Designing an antibody against a DUF7265 domain-containing protein

A lone arginine stands out at this site on the target, a DUF7265 domain-containing protein, where it shares the surface with several glutamates and a patch of hydrophobic strand residues. The binder is an antibody Fv with a heavy chain (HC) and a light chain (LC). Nothing here has been assayed; all structures and effects on binding are a model's predictions.

Target sequence: MAYQIFSSDKKGIGEIIELPISPEYAHCFAGVRYFDSNDAQIIPSAGSVNIMAKHLTNNNYDEVVNADLDATEAGAEAEWGGNVTAVKVTPSSLAGTDLATYQLVVVQNLS

Starting design: VH: QITLKESGPTLVKPTQTLTLTCTVSGFSLTTSSIHWIRQPPGKALEWLGVIYLRGRTKYNAAFMSRLTITKDNSKNQVVLTMNNMDPVDTATYYCARRWFFPLTPAYWGQGTLVTVSS VL: DIQMTQSPSSLSASVGDRVTITCKASQDINIYLAWYQQKPGKAPKLLIYDASTRATGVPDRFSGSGYGTDFTFTISSLQPEDIATYFCQQGDSILATFGQGTKLEIK

In silico complex, binder last:
Amino acid sequence: MAYQIFSSDKKGIGEIIELPISPEYAHCFAGVRYFDSNDAQIIPSAGSVNIMAKHLTNNNYDEVVNADLDATEAGAEAEWGGNVTAVKVTPSSLAGTDLATYQLVVVQNLS
Amino acid sequence: QITLKESGPTLVKPTQTLTLTCTVSGFSLTTSSIHWIRQPPGKALEWLGVIYLRGRTKYNAAFMSRLTITKDNSKNQVVLTMNNMDPVDTATYYCARRWFFPLTPAYWGQGTLVTVSS
Amino acid sequence: DIQMTQSPSSLSASVGDRVTITCKASQDINIYLAWYQQKPGKAPKLLIYDASTRATGVPDRFSGSGYGTDFTFTISSLQPEDIATYFCQQGDSILATFGQGTKLEIK
């Protein structure tokens, strides 16, 4: 069984992440990591991200399973199935001492 | 407060089927995957499998022919079933919830020792 | 399967000593390595994840480093309550694998 773990580039806490996804992966799950200005991983004091997936057969993004991830809850996860060509992460009200960037981490499985 | 607790029989005879239940509180099974991990006495931990938010499962290939994980989100329960138990399957069985990605179990149940003997 | 080789298997040290434990992965696992503390009869407790990040509430004396295949866990000044078995875990694949553990005793 082949597993692939990859992450987006880090983005500023007000920026949207868009990440291409190969549609052949049948099951994916993801979480978000947050960093201070020294690239040390931290837990924000407030805020959330919303994750949406663009499906192979339409031009619109739809919410994934558990699309609204609370930034203050480490280990919160989102999930989607196959036929997804991109995901979009939209930050909302992210706050924390010296919070600077965030990134999406994805685990994708062929089956 | 996030908690997980394993329950089920502590003694099983060889060839019998083991059924263990993990009861969770402080979070929803619709937002977090649950892993099963075991530890034979004096030996390393072994990952058994995972059940994801909508019920998709993945199993360790060494166990997948006799292992089933199911869940009932409304009861906050995850159930491990392992067929054809053997004395080498004697171990403490844990259920666990992920801390961070990709796979870092951080919230563990207290564990339940299952002994397999005649 | 990714095999984790941990060294040493046991270690005896005095309060205040610097303690170092290593793990080697059979293949590149990037930073996806965690360190756990397990006291007898208890579930593992996560100390370090992503090779070097301390989990919430973990004292500063615990640290980790490494990338790729070679990883190190350090207790900078050993305390009496640190008697436990310590082990690493790779999280680079869904089939998580664990080191065999290092039993730490205080002399």
């Amino acid at each position: 069984m082949a597993y692939q773990i990859f992450s987006s580039d880090k983005k500023g806490i007000g920026e949207i992440i868009e990440l291409p996804i190969s549609p052949e992966y049948a099951h994916c799950f993801a979480g978000v990591r947050y960093f201070d200005s020294n690239d040390a991983q931290i837990i924000p004091s407030a805020g959330s991200v919303n994750i949406m997936a663009k499906h192979l057969t339409n031009n619109n993004y739809d919410e994934v399973v558990n699309a609204d991830l609370d930034a203050t809850e480490a280990g919160a996860e989102a999930e989607w199935g196959g036929n997804v060509t991109a995901v979009k992460v939209t930050p909302s009200s992210l706050a924390g001492t010296d919070l600077a960037t965030y990134q999406l981490v994805v685990v994708q499985n062929l089956s | 407060q996030i908690t997980l607790k394993e329950s089920g029989p502590t003694l099983v005879k060889p060839t019998q089927t083991l059924t263990l239940t993990c009861t969770v509180s402080g979070f929803s099974l619709t937002t977090s995957s649950i892993h099963w991990i075991r530890q034979p006495p004096g030996k390393a931990l072994e990952w058994l499998g995972v059940i994801y938010l909508r019920g998709r499962t993945k199993y360790n290939a060494a166990f997948m022919s006799r292992l089933t994980i199911t869940k009932d989100n409304s009861k906050n329960q995850v159930v491990l079933t392992m067929n054809n138990m053997d004395p080498v399957d004697t171990a403490t069985y844990y259920c666990a919830r992920r801390w961070f990605f990709p796979l870092t179990p951080a919230y563990w149940g207290q564990g339940t020792l299952v002994t397999v003997s005649s | 399967d990714i095999q984790m080789t941990q060294s040493p298997s046991s270690l005896s040290a005095s309060v205040g000593d610097r303690v170092t434990i290593t793990c080697k992965a059979s293949q590149d696992i990037n930073i996806y390595l965690a360190w756990y503390q397990q006291k007898p009869g208890k579930a593992p407790k996560l100390l370090i994840y992503d090779a070097s990040t301390r989990a919430t509430g973990v004292p500063d004396r615990f640290s980790g480093s490494g990338y790729g295949t070679d990883f190190t866990f350090t207790i900078s000044s050993l305390q009496p309550e640190d008697i436990a078995t310590y082990f690493c875990q790779q999280g680079d694949s869904i089939l998580a694998t664990f080191g065999q553990g290092t039993k730490l005793e205080i002399k």

Numbering runs sequentially along each chain, not by an antibody scheme, and residues without an HC or LC tag are the target's. Each step changes the current lead, the best design so far, and is compared with it.

What happens on changing HC Phe101 to Leu, in CDR-H3?

Result: Predicted affinity is about the same, and the starting design remains the current lead. Leucine keeps the ring's contacts with target Phe29, Ala30, Gly31 and Val105, and the backbone hydrogen bond to Arg33, losing only Glu77. An aliphatic side chain apparently covers this patch adequately.

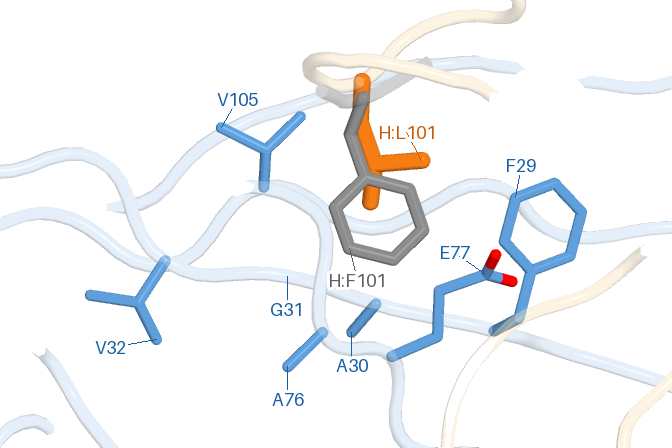
HC Phe101 to Leu, with the old side chain in gray, the new one in orange, and target residues including Phe29, Glu77 and Val105 in blue. The close-ups each come from a single predicted structure, whose polar contacts are dashed; only those that persist from model to model count as bonds in the text.

In CDR-H2, what comes of changing HC Tyr52 to Phe?

Result: The design is predicted to bind far more tightly and becomes the current lead. Both rings rest against target His27 and Phe29, while HC Arg97 gains a contact with Gly75. The hydroxyl may have been costly to bury without a partner, though the contacts alone hardly explain so large a gain.

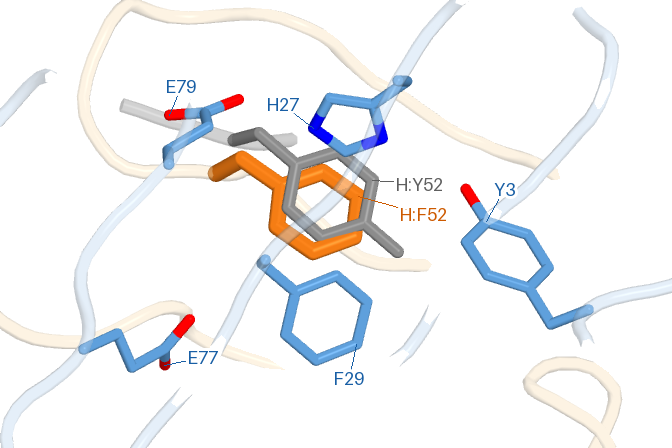
HC Tyr52 to Phe, beside target His27, Phe29 and Glu79.

How does the design respond to LC Tyr32 to Leu, in CDR-L1?

Result: Predicted affinity decreases, so tyrosine stays. Its ring lies against target Ile5, whereas leucine finds no lasting contact, and LC Tyr49 loses a hydrogen bond to Gln41. Leucine probably lacks the reach needed here.

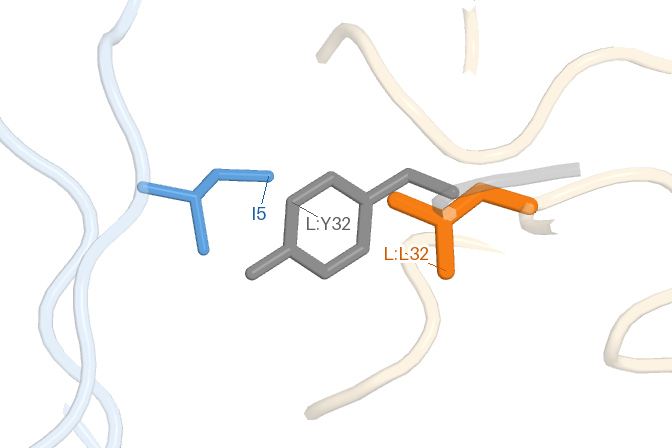
LC Tyr32 to Leu, near target Ile5.

What follows from HC Trp99 to Val, in CDR-H3?

Result: Predicted binding hardly changes, and the substitution is dropped. Tryptophan contacts target Ile43 and Ala74 and makes a backbone hydrogen bond with Gly75; valine only grazes Ala74 and Gly75. HC Phe101 also lets go of Ala30, Gly31 and Arg33, but HC Phe100 settles onto Phe29, Ala30 and Gly31, which may compensate.

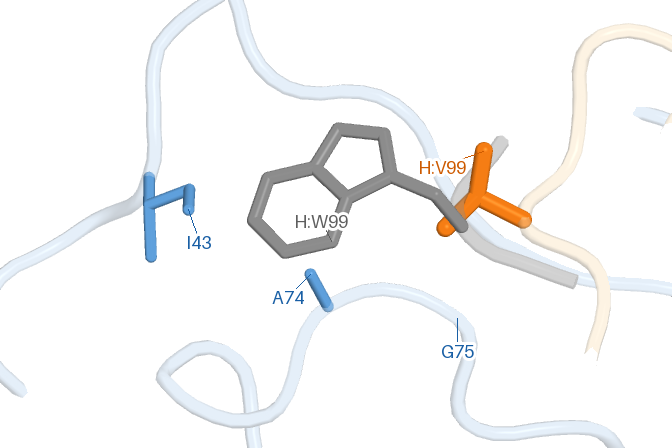
HC Trp99 to Val, with target Ile43, Ala74 and Gly75.

Back in CDR-H2, what is the effect of HC Arg54 to Ser?

Result: This is expected to be a stronger binder, and it is carried forward. Arginine leans on target Val65, while serine hydrogen bonds to Glu79 through both backbone and side chain. HC Phe52 also gains contact with Glu79, and HC Phe101 with Val107. A short donor seems better placed for this carboxylate than a long, positive side chain.

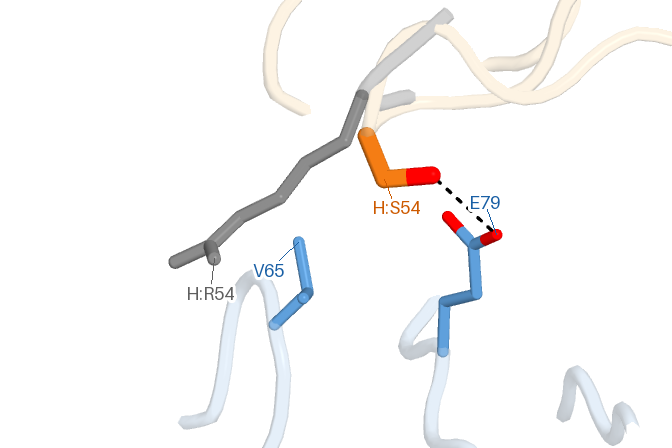
HC Arg54 to Ser, with target Val65 and Glu79.

What about HC Arg98 to Leu, in CDR-H3?

Result: Predicted affinity increases, and the substitution joins the current lead. A salt bridge to target Glu77 gives way to glancing contact with Phe29, Gly75 and Glu77, and HC Trp99 loses its backbone bond to Gly75. These contacts do not explain the gain. Possibly the salt bridge never repaid the cost of stripping water from the arginine.

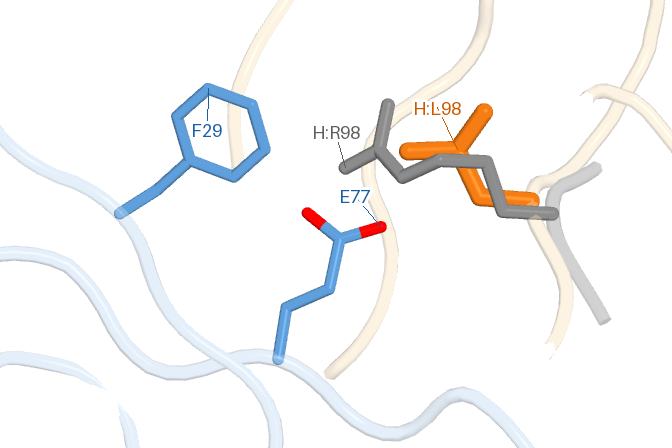
HC Arg98 to Leu, near target Phe29 and Glu77.

How does HC Lys58 to Gln, in CDR-H2, fare?

Result: The design is predicted to bind about as well as before, and lysine is retained. Either side chain lies against target Tyr3, but only lysine hydrogen bonds to Ser111. That bond, at the very end of the target chain, appears to be worth little.

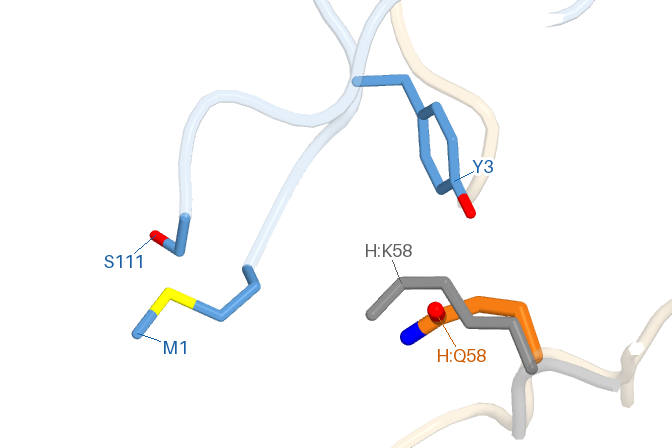
HC Lys58 to Gln, with target Met1, Tyr3 and Ser111.

In CDR-L3, what does LC Gly91 to Ala do?

Result: Predicted affinity holds level, leaving the current lead as it is. Alanine, like glycine, only brushes target Ile5. HC Trp99 recovers its backbone bond with Gly75, to no evident benefit.

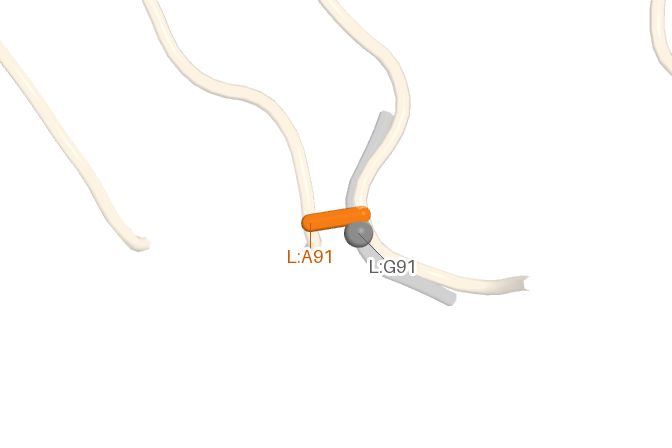
LC Gly91 to Ala, with no target residue close enough to be drawn.

What happens with HC Arg97 to Asn, in CDR-H3?

Result: The design is predicted to bind far more weakly, so arginine stays. It forms a salt bridge with target Glu73 and a hydrogen bond to the Ala74 backbone, while asparagine holds no steady contact. A new bond from HC Ser32 to the Gly75 backbone does not make up the loss. Both length and charge probably matter.

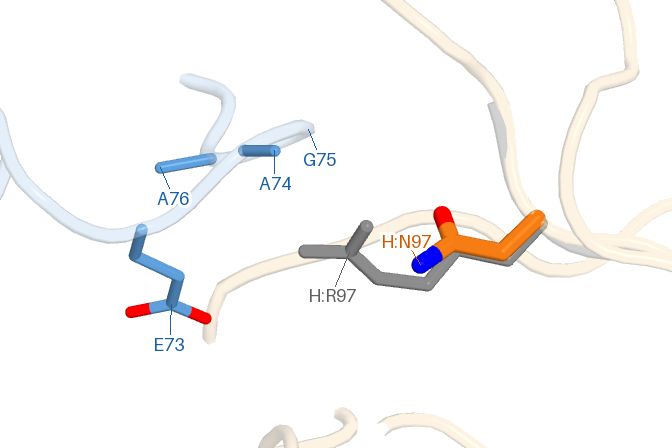
HC Arg97 to Asn, beside the target loop from Glu73 to Ala76.

What is the outcome of HC Ser54 to Lys?

Result: Predicted affinity decreases, and serine is kept. Lysine preserves the backbone bond to target Glu79, but its side chain rests on Val65, as arginine's did, and HC Phe52 loses contact with Glu79. A positive charge near a glutamate does not guarantee a salt bridge.

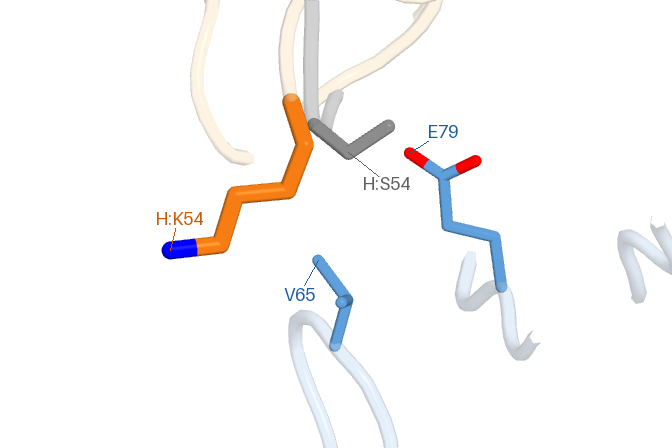
HC Ser54 to Lys, with target Val65 and Glu79.

Next door in CDR-H2, what comes of HC Leu53 to Gly?

Result: This is expected to be a weaker binder and is set aside. The backbone bond to target Glu79 survives, but packing against Val65, Asn66, Glu77 and Ala78 disappears. HC Arg56 also loses its bond to the Ser111 backbone, while HC Phe101 gains contact with Val106. Lost packing and a looser loop are plausible causes.

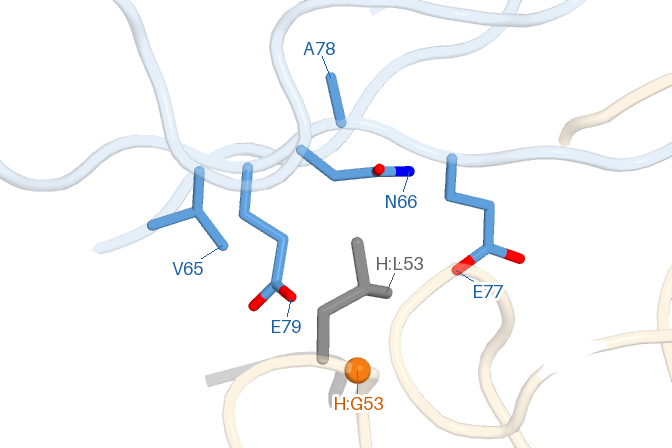
HC Leu53 to Gly, among target Val65, Asn66, Glu77, Ala78 and Glu79.

What if one step combines HC Trp99 to Ser, LC Gly91 to Ala and LC Asp92 to Asn?

Result: The design is predicted to bind more tightly, and all three enter the current lead. HC Ser99 only skims target Ala74 and Gly75, where tryptophan pressed against Ala74. In CDR-L3, both positions remain marginal, LC Ala91 near Ile5 and LC Asn92 near Tyr3 and Ile5. The contacts offer no explanation, and no single substitution can take the credit; the alanine alone was neutral earlier.

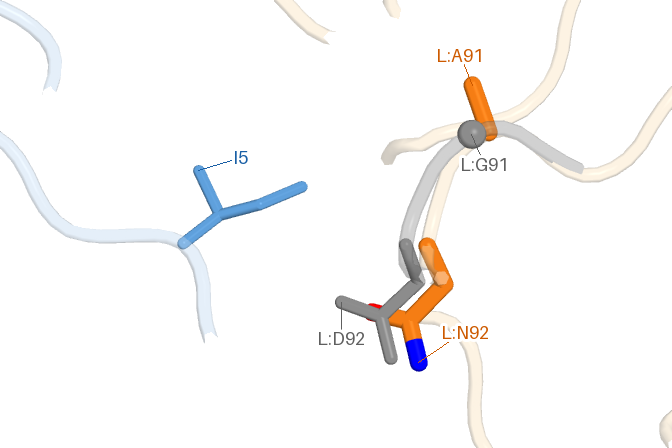
LC Asp92 to Asn and LC Gly91 to Ala, near target Ile5.

And what if a step combines HC Ser54 to Val, LC Asp50 to Gly in CDR-L2 and LC Ile94 to Arg in CDR-L3?

Result: Predicted affinity decreases sharply, and none is kept. Valine trades the hydrogen bonds to target Glu79 for contact with Val65, and glycine removes a salt bridge to Arg33. LC Arg94 keeps Tyr3 and bonds to Asn109 but gives up Met1 and Phe29. HC Phe52, HC Pro102 and LC Tyr49 also lose their hold on Glu79, Ile5 and Gln41, respectively. This step cannot apportion the blame.

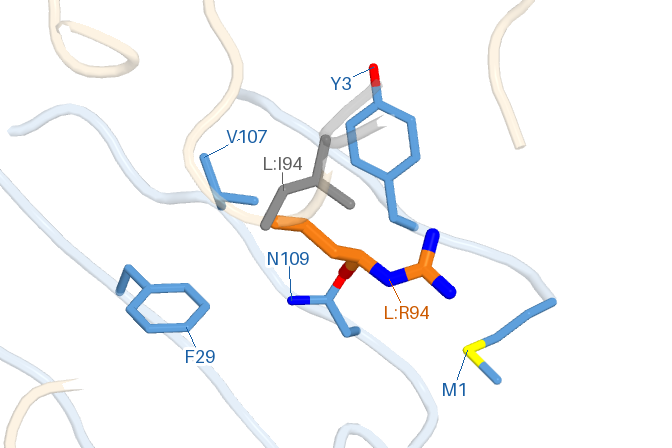
LC Ile94 to Arg, with target Met1, Tyr3, Phe29 and Asn109.

How does HC Leu53 to Gly behave in the present lead?

Result: Again the design is predicted to bind more weakly, and leucine remains. Glycine keeps the backbone bond to target Glu79 but forfeits Val65, Asn66 and Glu77. With no losses elsewhere this time, the leucine's own packing looks more clearly responsible.

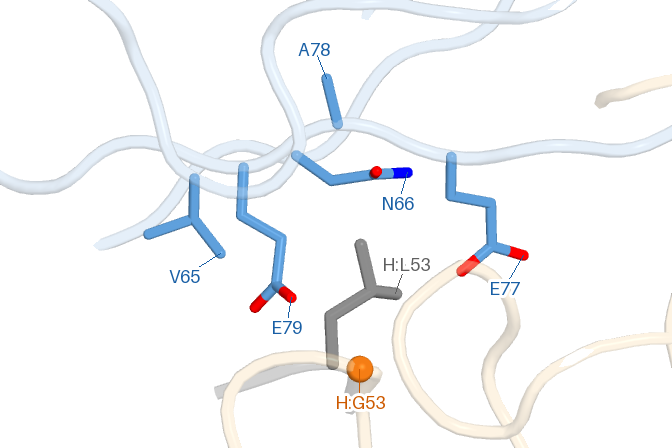
HC Leu53 to Gly, with target Val65, Asn66, Glu77 and Glu79.

What does HC Leu98 to Phe bring?

Result: A weaker binder is expected, so leucine stays. The ring packs against target Phe29, which leucine only brushes, so more contact is not always better. Since leucine also outperforms arginine, the position may suit a hydrophobic side chain of moderate size.

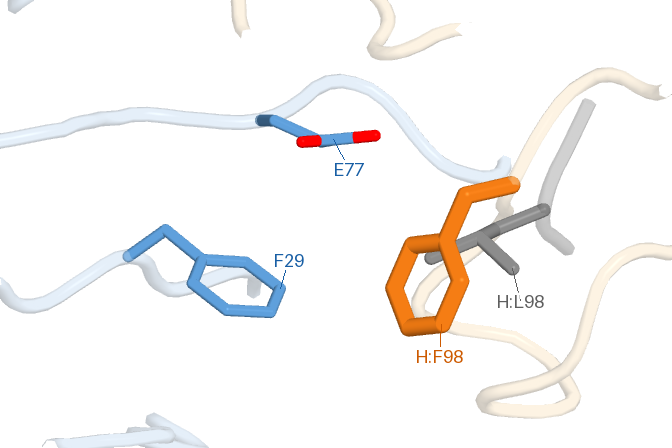
HC Leu98 to Phe, near target Phe29 and Glu77.

What follows from LC Asp50 to Leu?

Result: Predicted affinity decreases greatly, and aspartate is retained. Its salt bridge with target Arg33 dwindles to a faint touch. Leucine is similarly branched but uncharged, which points to the charge pairing and suggests that its loss also hurt the earlier combination with glycine here.

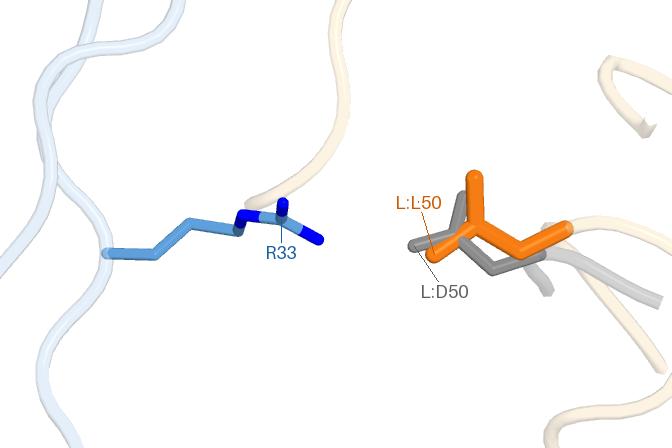
LC Asp50 to Leu, beside target Arg33.

In CDR-H1, what is the effect of HC Ser33 to Gly?

Result: This is expected to be a far weaker binder and is discarded. Serine hydrogen bonds to target Glu77 through backbone and hydroxyl, whereas glycine scarcely meets it. HC Leu53 loses its backbone bond to Glu79, and HC Pro102 leaves Ile5 and Val105. New contacts elsewhere with Glu79, Ser111 and Gln41 do not compensate, so the serine may help seat the wider interface.

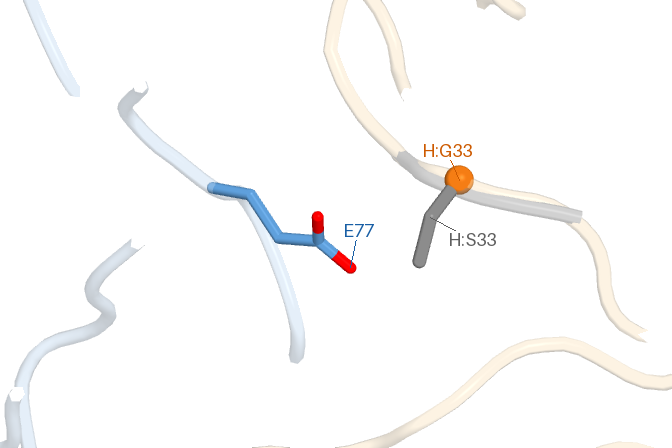
HC Ser33 to Gly, beside target Glu77.

How does HC Ser54 to Tyr fare?

Result: The design is predicted to bind more weakly, and the current lead stands. Tyrosine lies on target Val65 without bonding to Glu79, and HC Phe52 loses its contact there. Like arginine, lysine and valine, it apparently cannot replace the serine's well-placed hydroxyl.

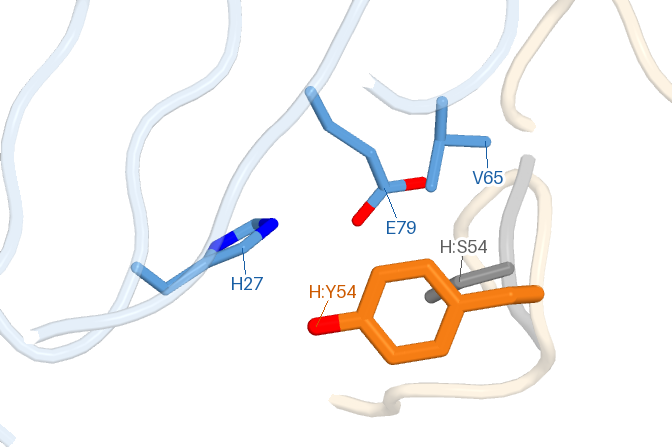
HC Ser54 to Tyr, with target His27, Val65 and Glu79.

The best design overall carries HC Tyr52 to Phe, HC Arg54 to Ser, HC Arg98 to Leu, HC Trp99 to Ser, LC Gly91 to Ala and LC Asp92 to Asn. It is predicted to bind far more tightly than the start, with a confidently modelled interface.

Final design: VH: QITLKESGPTLVKPTQTLTLTCTVSGFSLTTSSIHWIRQPPGKALEWLGVIFLSGRTKYNAAFMSRLTITKDNSKNQVVLTMNNMDPVDTATYYCARLSFFPLTPAYWGQGTLVTVSS VL: DIQMTQSPSSLSASVGDRVTITCKASQDINIYLAWYQQKPGKAPKLLIYDASTRATGVPDRFSGSGYGTDFTFTISSLQPEDIATYFCQQANSILATFGQGTKLEIK

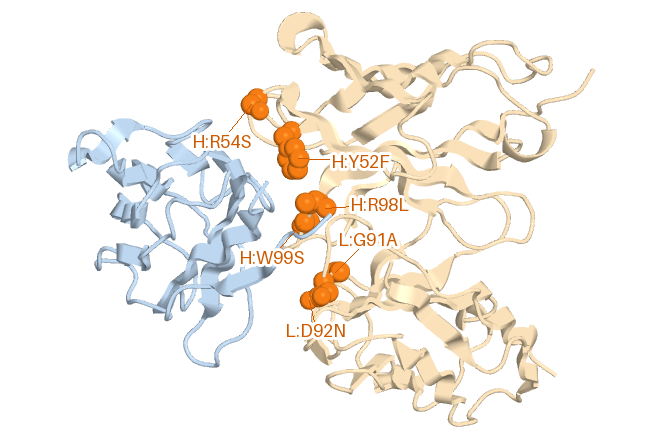
The final complex, with the target in pale blue, the binder in pale orange and side chains that differ from the start as orange spheres.

Against this target, the predictions favor a well-placed partner for each charged residue of the site. HC Arg97 pairs with Glu73 and LC Asp50 with Arg33, while Glu77 and Glu79 take hydrogen bonds from the small HC Ser33 and HC Ser54.

They also favor hydrophobic cover around these anchors: HC Phe52, without a hydroxyl, on His27 and Phe29; HC Leu53 on Val65; phenylalanine or leucine at HC 101 over Phe29 and Val105; and the ring of LC Tyr32 on Ile5. Leucine does best of the residues tried at HC 98, while HC 58, HC 99 and LC 91 tolerate the substitutions made.

The predictions argue against removing the salt bridges to Glu73 or Arg33, trimming HC 33 or HC 53 to glycine, and enlarging HC 54 or HC 98. Nor do they reward positive charge merely because a glutamate is nearby.